# Substitutions in a minibinder against a Paenibacillus anti-sigma factor

The target was an anti-sigma regulatory factor from Paenibacillus, possibly a single domain of the protein.

Target sequence: MEMMHIGIQSDVIHARERGREIARSVGFNLVDQTIIAYTISELALKLISFAEKGHMTIRQLCYSKGEQASGVEVRLFDHFRGPSRIQQQWLDKFAADLELTHDQLRGTMITFRKWIHSEVRYSTPNCAAGEE

Its largely helical site combined exposed hydrophobic side chains with charged ones and was engaged by two helices of a 64-residue minibinder.

Starting binder sequence: SEPIRQLKKAIPALIKMRKEKIAELKANGEDTPENLKAVATLMGDLLQPAVAEVTEELAAEAAQ

Backbone model:
């Protein structure tokens, strides 16, 4: 699992580059690598626009413990929350793999998951490594 | 060639992403020159790995 601070534009660039690199290492094709990188960029920019700063985590997913990674999970967190400003219609452009959780005291968390050849969209198997 | 096939698939996705992002900026009154430049930079960064792979393939093919 990798964690990155998000506060300025250069952080967004770094985060989307890392997300693409991890997606490539997992085995995503170029189209899905592009979608992952774009999604990260847009979510990180949104975080900056209303929360000023936060962090992002990226981890690899696998269908079974001990198996090779076959997906990625990206989570974005603000550090100083306010009321959620994210509109449902804005989220709809990223596909149905986004989960929004808002806690008035802890802020907003957005979770994005993508699987190679995802036939069971909401299945989240155990991945013993959880990282790299 | 596989890099060319991947590039052909990636281009329509990028065009759609760019169109949607520009429409969002316009709807919010945020289509400033700075923001439009940032969209262009993002699209270029997303496309560059595919172009690099195709370029490497063409260079390798020409060397044979």
């Amino acid at each position: 699992m990798e964690m990155m601070h998000i506060g300025i534009q250069s952080d967004v660039i770094h985060a989307r580059e890392r997300g693409r690199e991890i997606a490539r290492s997992v085995g995503f094709n170029l189209v899905d690598q592009t979608i992952i990188a774009y999604t990260i960029s847009e979510l990180a920019l949104k975080l900056i626009s209303f929360a000023e700063k936060g962090h992002m985590t990226i981890r690899q997913l696998c269908y079974s413990k001990g198996e090779q990674a076959s997906g990625v999970e990206v989570r974005l967190f603000d550090h100083f929350r306010g009321p959620s400003r994210i509109q449902q219609q804005w989220l709809d452009k990223f596909a149905a793999d986004l989960e929004l959780t808002h806690d008035q005291l802890r802020g907003t968390m957005i979770t994005f998951r993508k699987w190679i050849h995802s036939e069971v969209r909401y299945s989240t198997p155990n991945c013993a490594a959880g990282e790299e | 060639s596989e890099p060319i096939r991947q590039l052909k698939k990636a281009i329509p996705a990028l065009i759609k992403m760019r169109k949607e992002k520009i429409a969002e900026l316009k709807a919010n009154g945020e289509d400033t020159p700075e923001n439009l430049k940032a969209v262009a930079t993002l699209m270029g960064d997303l496309l560059q790995p595919a172009v690099a792979e195709v370029t490497e393939e063409l260079a390798a093919e020409a060397a044979q």

All structures and effects on binding were computed, and none was tested experimentally. Each substitution was made in the incumbent, the best design so far, and compared with it.

## Step 1: L42I

Leu42, in binder helix 2, lay against target Arg16 and Tyr38. The model suggested that L42I lowered affinity, and leucine was kept. The variant could not be placed reliably, so a poor fit of the β-branched side chain is only a conjecture.

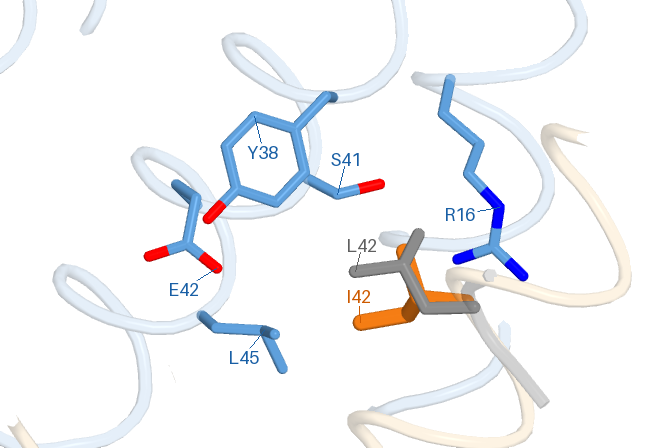
L42I near target Arg16, Tyr38 and Ser41, with the old side chain gray, the new one orange and target residues blue. In every panel, a dashed line is a polar contact in that particular model; a bond that most other predictions lack is treated as absent in the text.

## Step 2: P49D

Pro49, in binder helix 2, rested on target Arg20. P49D gave a far stronger predicted binder and became the incumbent. Aspartate still touched Arg20, while binder Leu7 gained contact with target Leu30. Binder Met17 lost target Thr34, and binder Leu46 its backbone hydrogen bond to Arg20. Removing a helical proline and adding negative charge near arginines may both have helped.

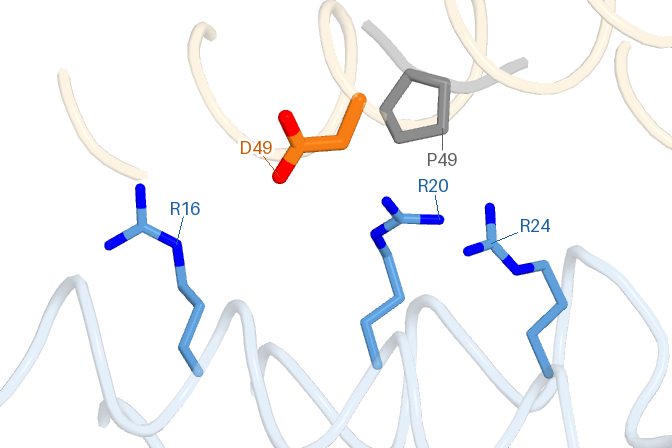
P49D with target Arg16, Arg20 and Arg24.

## Step 3: Q6F

Gln6, in binder helix 1, contacted target Leu30. Against the incumbent, Q6F was computed to be far worse and was discarded. Phenylalanine reached target Asn29 as well as Leu30, but this position beside a target loop may prefer a polar group.

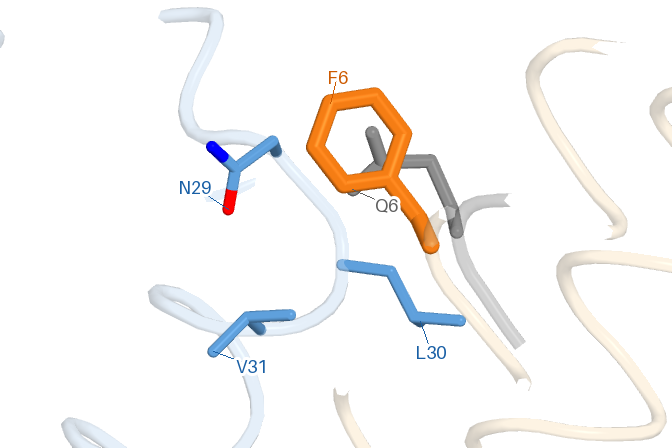
Q6F with target Asn29, Leu30 and Val31.

## Step 4: E24Y

Glu24, in binder helix 1, hydrogen-bonded to target Trp90 and formed a salt bridge with Lys93, close to the target's like-charged Glu42. If E24Y were introduced, binding was expected to stay about the same, so glutamate remained. Tyrosine hydrogen-bonded to target Gln87 and leaned on Gln89 and Trp90, apparently an even exchange of interactions.

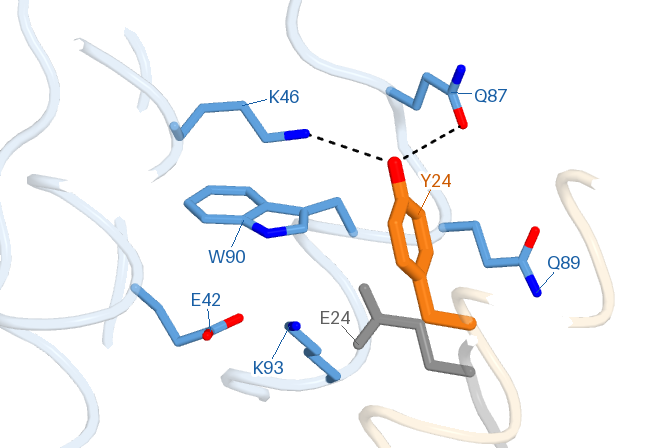
E24Y with target Gln87, Gln89, Trp90 and Lys93.

## Step 5: E53Q

Glu53, in binder helix 2, formed salt bridges with target Arg20 and Arg24 and touched Leu30. With E53Q, the binder's predicted hold tightened, and the substitution joined P49D in the incumbent. Glutamine lay against Arg24 and Leu30 without salt bridges, while binder Gln6 gained target Asn29. Neutralizing this position may have eased repulsion from binder Asp49, one turn away.

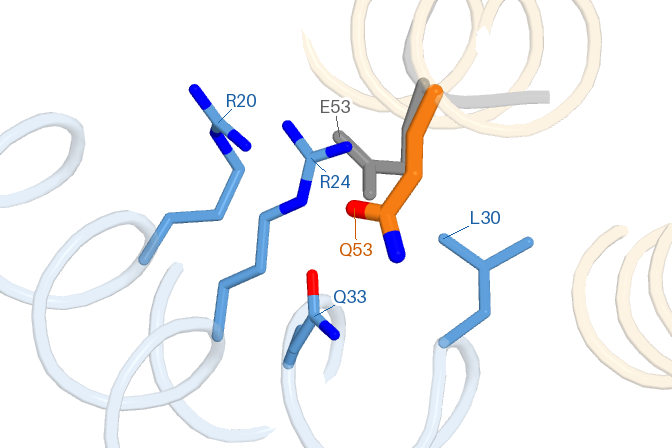
E53Q with target Arg20, Arg24 and Leu30.

## Step 6: M17L

Met17, in binder helix 1, sat against target Tyr38. Modelling suggested that M17L left affinity about where it was, and methionine stayed. Leucine met the same ring, presumably supplying a similar hydrophobic surface.

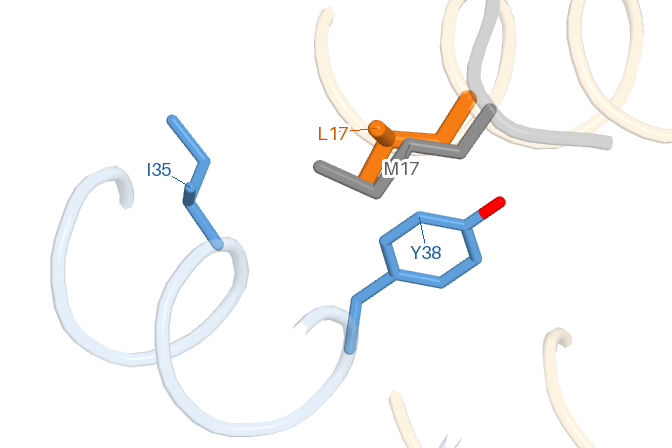
M17L with target Ile35 and Tyr38.

## Step 7: K21R

Lys21, in binder helix 1, packed against target Glu42 in a salt bridge, near the target's like-charged Lys93. K21R gave a far weaker predicted binder and was rejected. Arginine kept the bridge but not the packing, and binder Leu42 lost target Arg16. Although binder Asp49 gained a bridge to Arg16, the bulkier guanidinium group may have disturbed the fit.

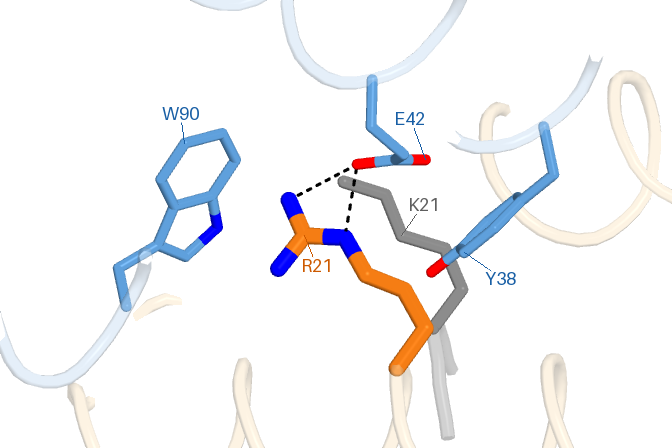
K21R with target Tyr38, Glu42 and Trp90.

## Step 8: K21E

K21E reversed the binder charge paired with target Glu42. Relative to the incumbent, the prediction was far worse. No dependable binding geometry emerged, although repulsion between carboxylates would be a plausible cause.

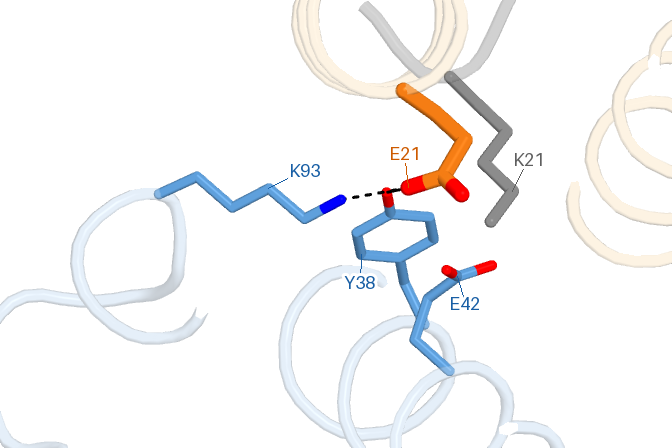
K21E with target Tyr38, Glu42 and Lys93.

## Step 9: Q6V

Binder Gln6 now touched target Asn29 and Leu30. If Q6V were introduced, binding was expected to weaken greatly, so glutamine stayed. Valine contacted only Leu30, and binder Glu24 lost its hydrogen bond to target Trp90. As with phenylalanine, lost polarity may have mattered, perhaps compounded by valine's low helix propensity.

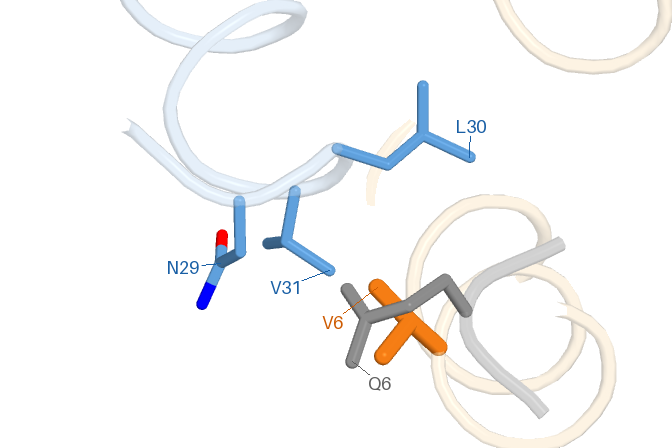
Q6V with target Asn29, Leu30 and Val31.

## Step 10: K21V

K21V replaced the binder lysine facing target Glu42 with a short hydrophobic residue. The predicted hold loosened sharply, and lysine was retained. The variant's placement was uncertain, but valine cannot form a salt bridge and probably left Glu42 without its partner.

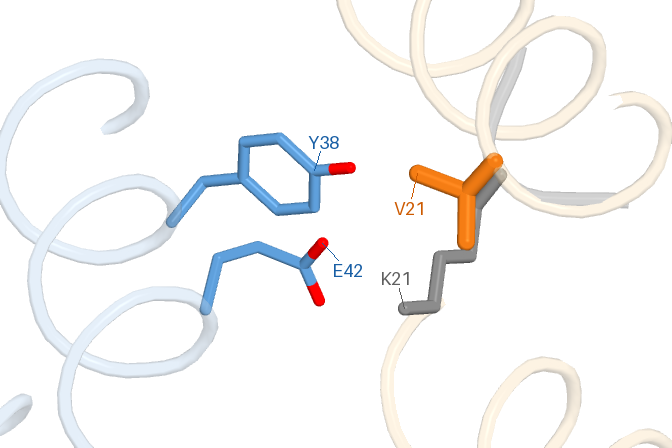
K21V laid onto the earlier design's pose, with target Tyr38 and Glu42.

## Step 11: M43W

Met43, in binder helix 2, contacted target Tyr38. The model suggested that M43W left affinity far lower, and it was discarded. Tryptophan also touched Tyr38, so the contacts did not explain the loss. The rigid indole may have fitted less well than flexible methionine.

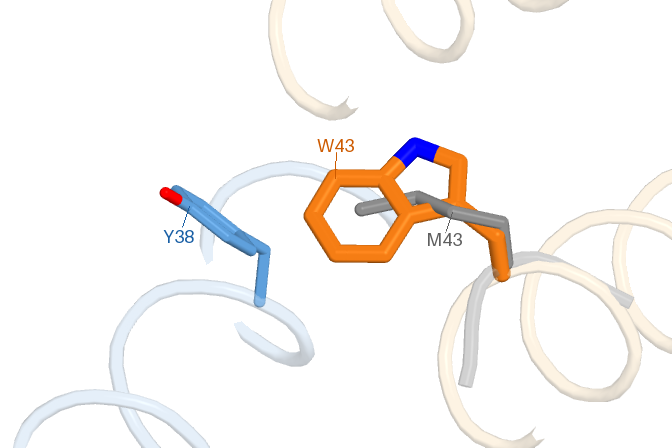
M43W with target Tyr38.

## Step 12: K21T

K21T put a small polar residue in place of the binder lysine bridging to target Glu42. The result was a far weaker predicted binder than the incumbent, with no trustworthy pose. A short, neutral side chain presumably offered neither the reach nor the charge of lysine.

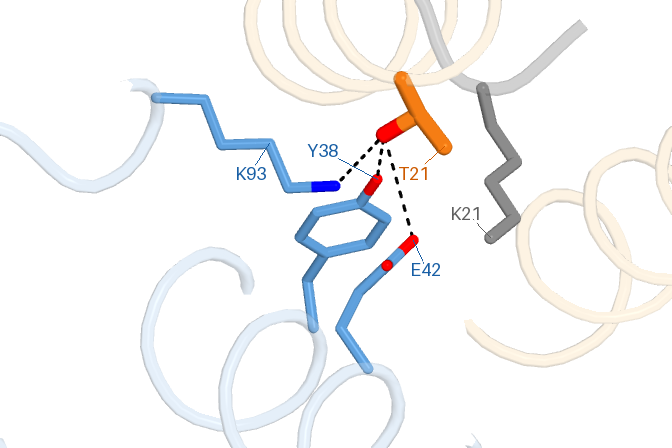
K21T with target Tyr38, Glu42 and Lys93.

## Step 13: A10V

Ala10, in binder helix 1, touched target Leu30. Compared with the incumbent, A10V was computed to be roughly equivalent and was not adopted. Valine also reached target Val31, suggesting room for extra bulk but little reward for it.

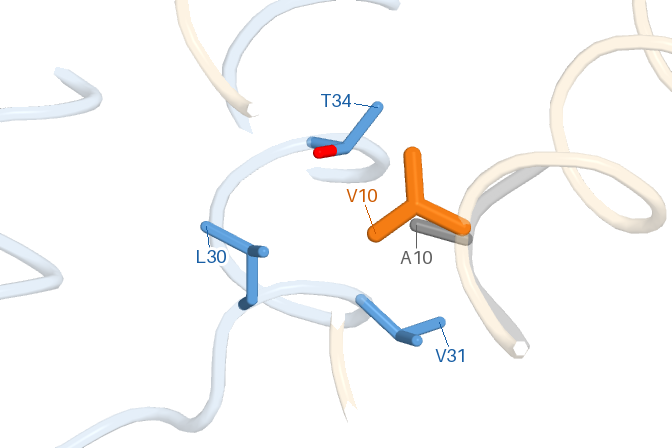
A10V with target Leu30, Val31 and Thr34.

## Step 14: E24D

Binder Glu24 still engaged target Trp90 and Lys93, near Glu42. If E24D were introduced, binding was expected to change little, and the incumbent stood. Aspartate kept only the Lys93 salt bridge. Reduced repulsion from Glu42 may have offset the lost hydrogen bond.

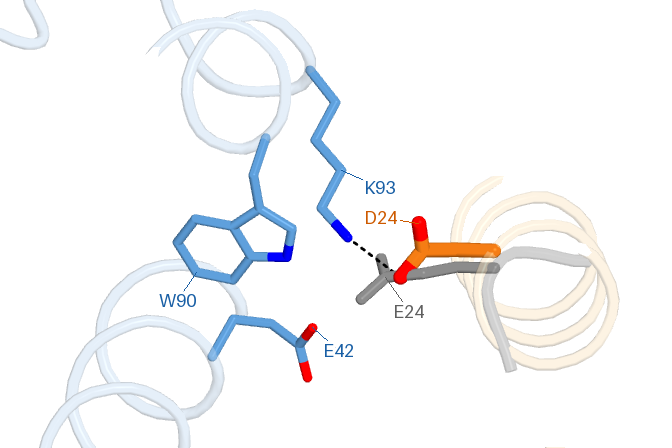
E24D with target Glu42, Trp90 and Lys93.

## Step 15: Q53F

Binder Gln53 rested on target Arg24 and Leu30. With Q53F, the predicted hold was essentially unchanged, and glutamine remained. Phenylalanine kept these contacts and added target Gln33, while binder Met17 regained target Thr34. Neutrality seemed to matter more here than shape.

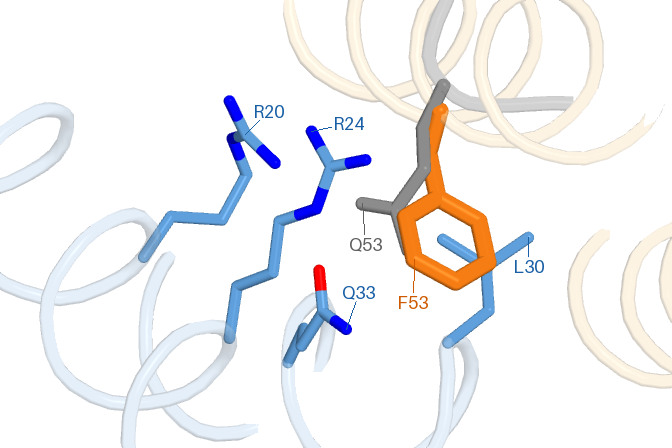
Q53F with target Arg24, Leu30 and Gln33.

## Step 16: L7W

Leu7, in binder helix 1, lay against target Leu30. Modelling suggested that L7W greatly reduced affinity, so leucine was kept. Tryptophan only grazed Leu30, probably because its broad ring could not settle where leucine had.

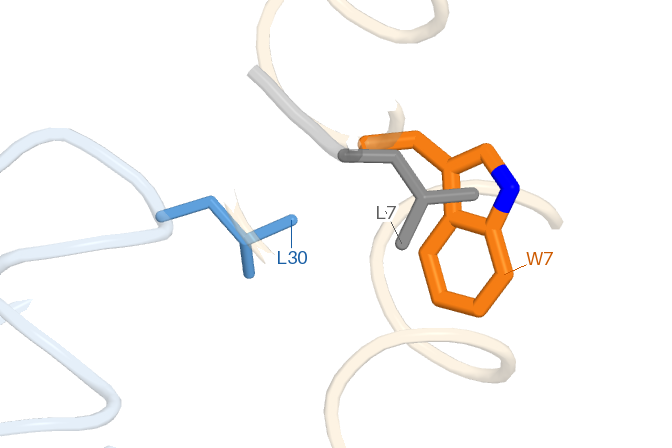
L7W with target Leu30.

## Step 17: M17Q

M17Q introduced an amide where binder methionine met target Tyr38. This variant was a far weaker predicted binder and was set aside. Its pose was unreliable, but the contrast with leucine suggested a need for hydrophobicity.

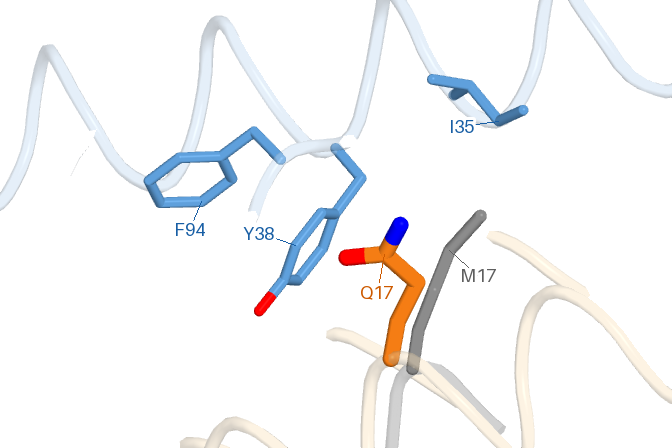
M17Q with target Ile35, Tyr38 and Phe94.

## Step 18: Q6E

Q6E placed a charge where binder glutamine touched target Asn29 and Leu30. Against the incumbent, it was computed to be about equal and was not carried forward. Glutamate contacted only Leu30, as valine had, so its glutamine-like shape and polarity probably accounted for its being tolerated.

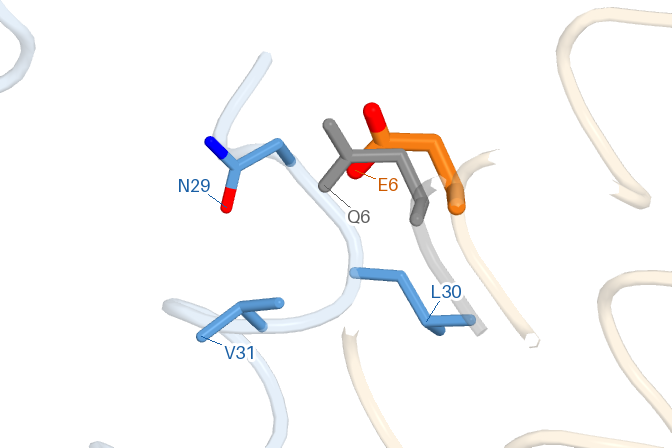
Q6E with target Asn29, Leu30 and Val31.

## The design with P49D and E53Q

The best design combined P49D and E53Q. It was predicted to bind far better than the start, with a confidently modelled interface.

Final binder sequence: SEPIRQLKKAIPALIKMRKEKIAELKANGEDTPENLKAVATLMGDLLQDAVAQVTEELAAEAAQ

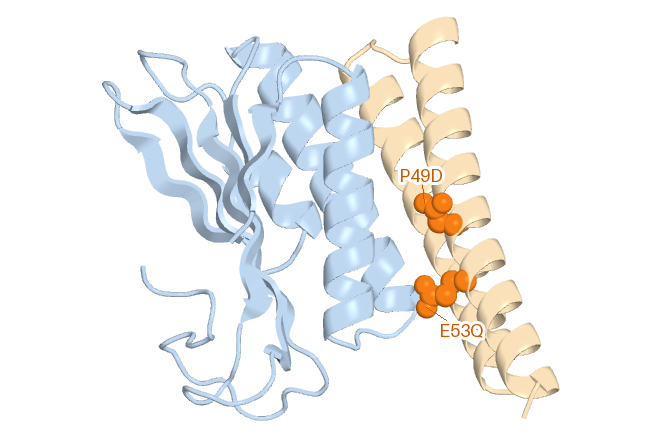
The final complex, with the target pale blue, the binder pale orange and the P49D and E53Q side chains as orange spheres.

The predictions favored moderately sized hydrophobic side chains around target Tyr38, supplied by binder Met17 (or leucine), Leu42, Met43 and Leu46, and around target Leu30, supplied by binder Leu7, Ala10 (or valine) and Ala50. Binder Leu14 covered target Thr34. Binder Asp45, Asp49 and Glu56 formed salt bridges in this model with target Arg16, Arg20 and Arg24, respectively. Binder positions 14, 45, 46, 50 and 56 were never varied, so their roles rested on the structure alone.

Among the binder's polar positions, the predictions favored lysine at 21, opposite target Glu42, over every alternative tried, including arginine. They also favored aspartate over proline at 49, a neutral residue at 53, and glutamine or glutamate at 6, while position 24 was permissive. They argued against tryptophan at 7 or 43, isoleucine at 42, a polar residue at 17 and hydrophobic residues at 6.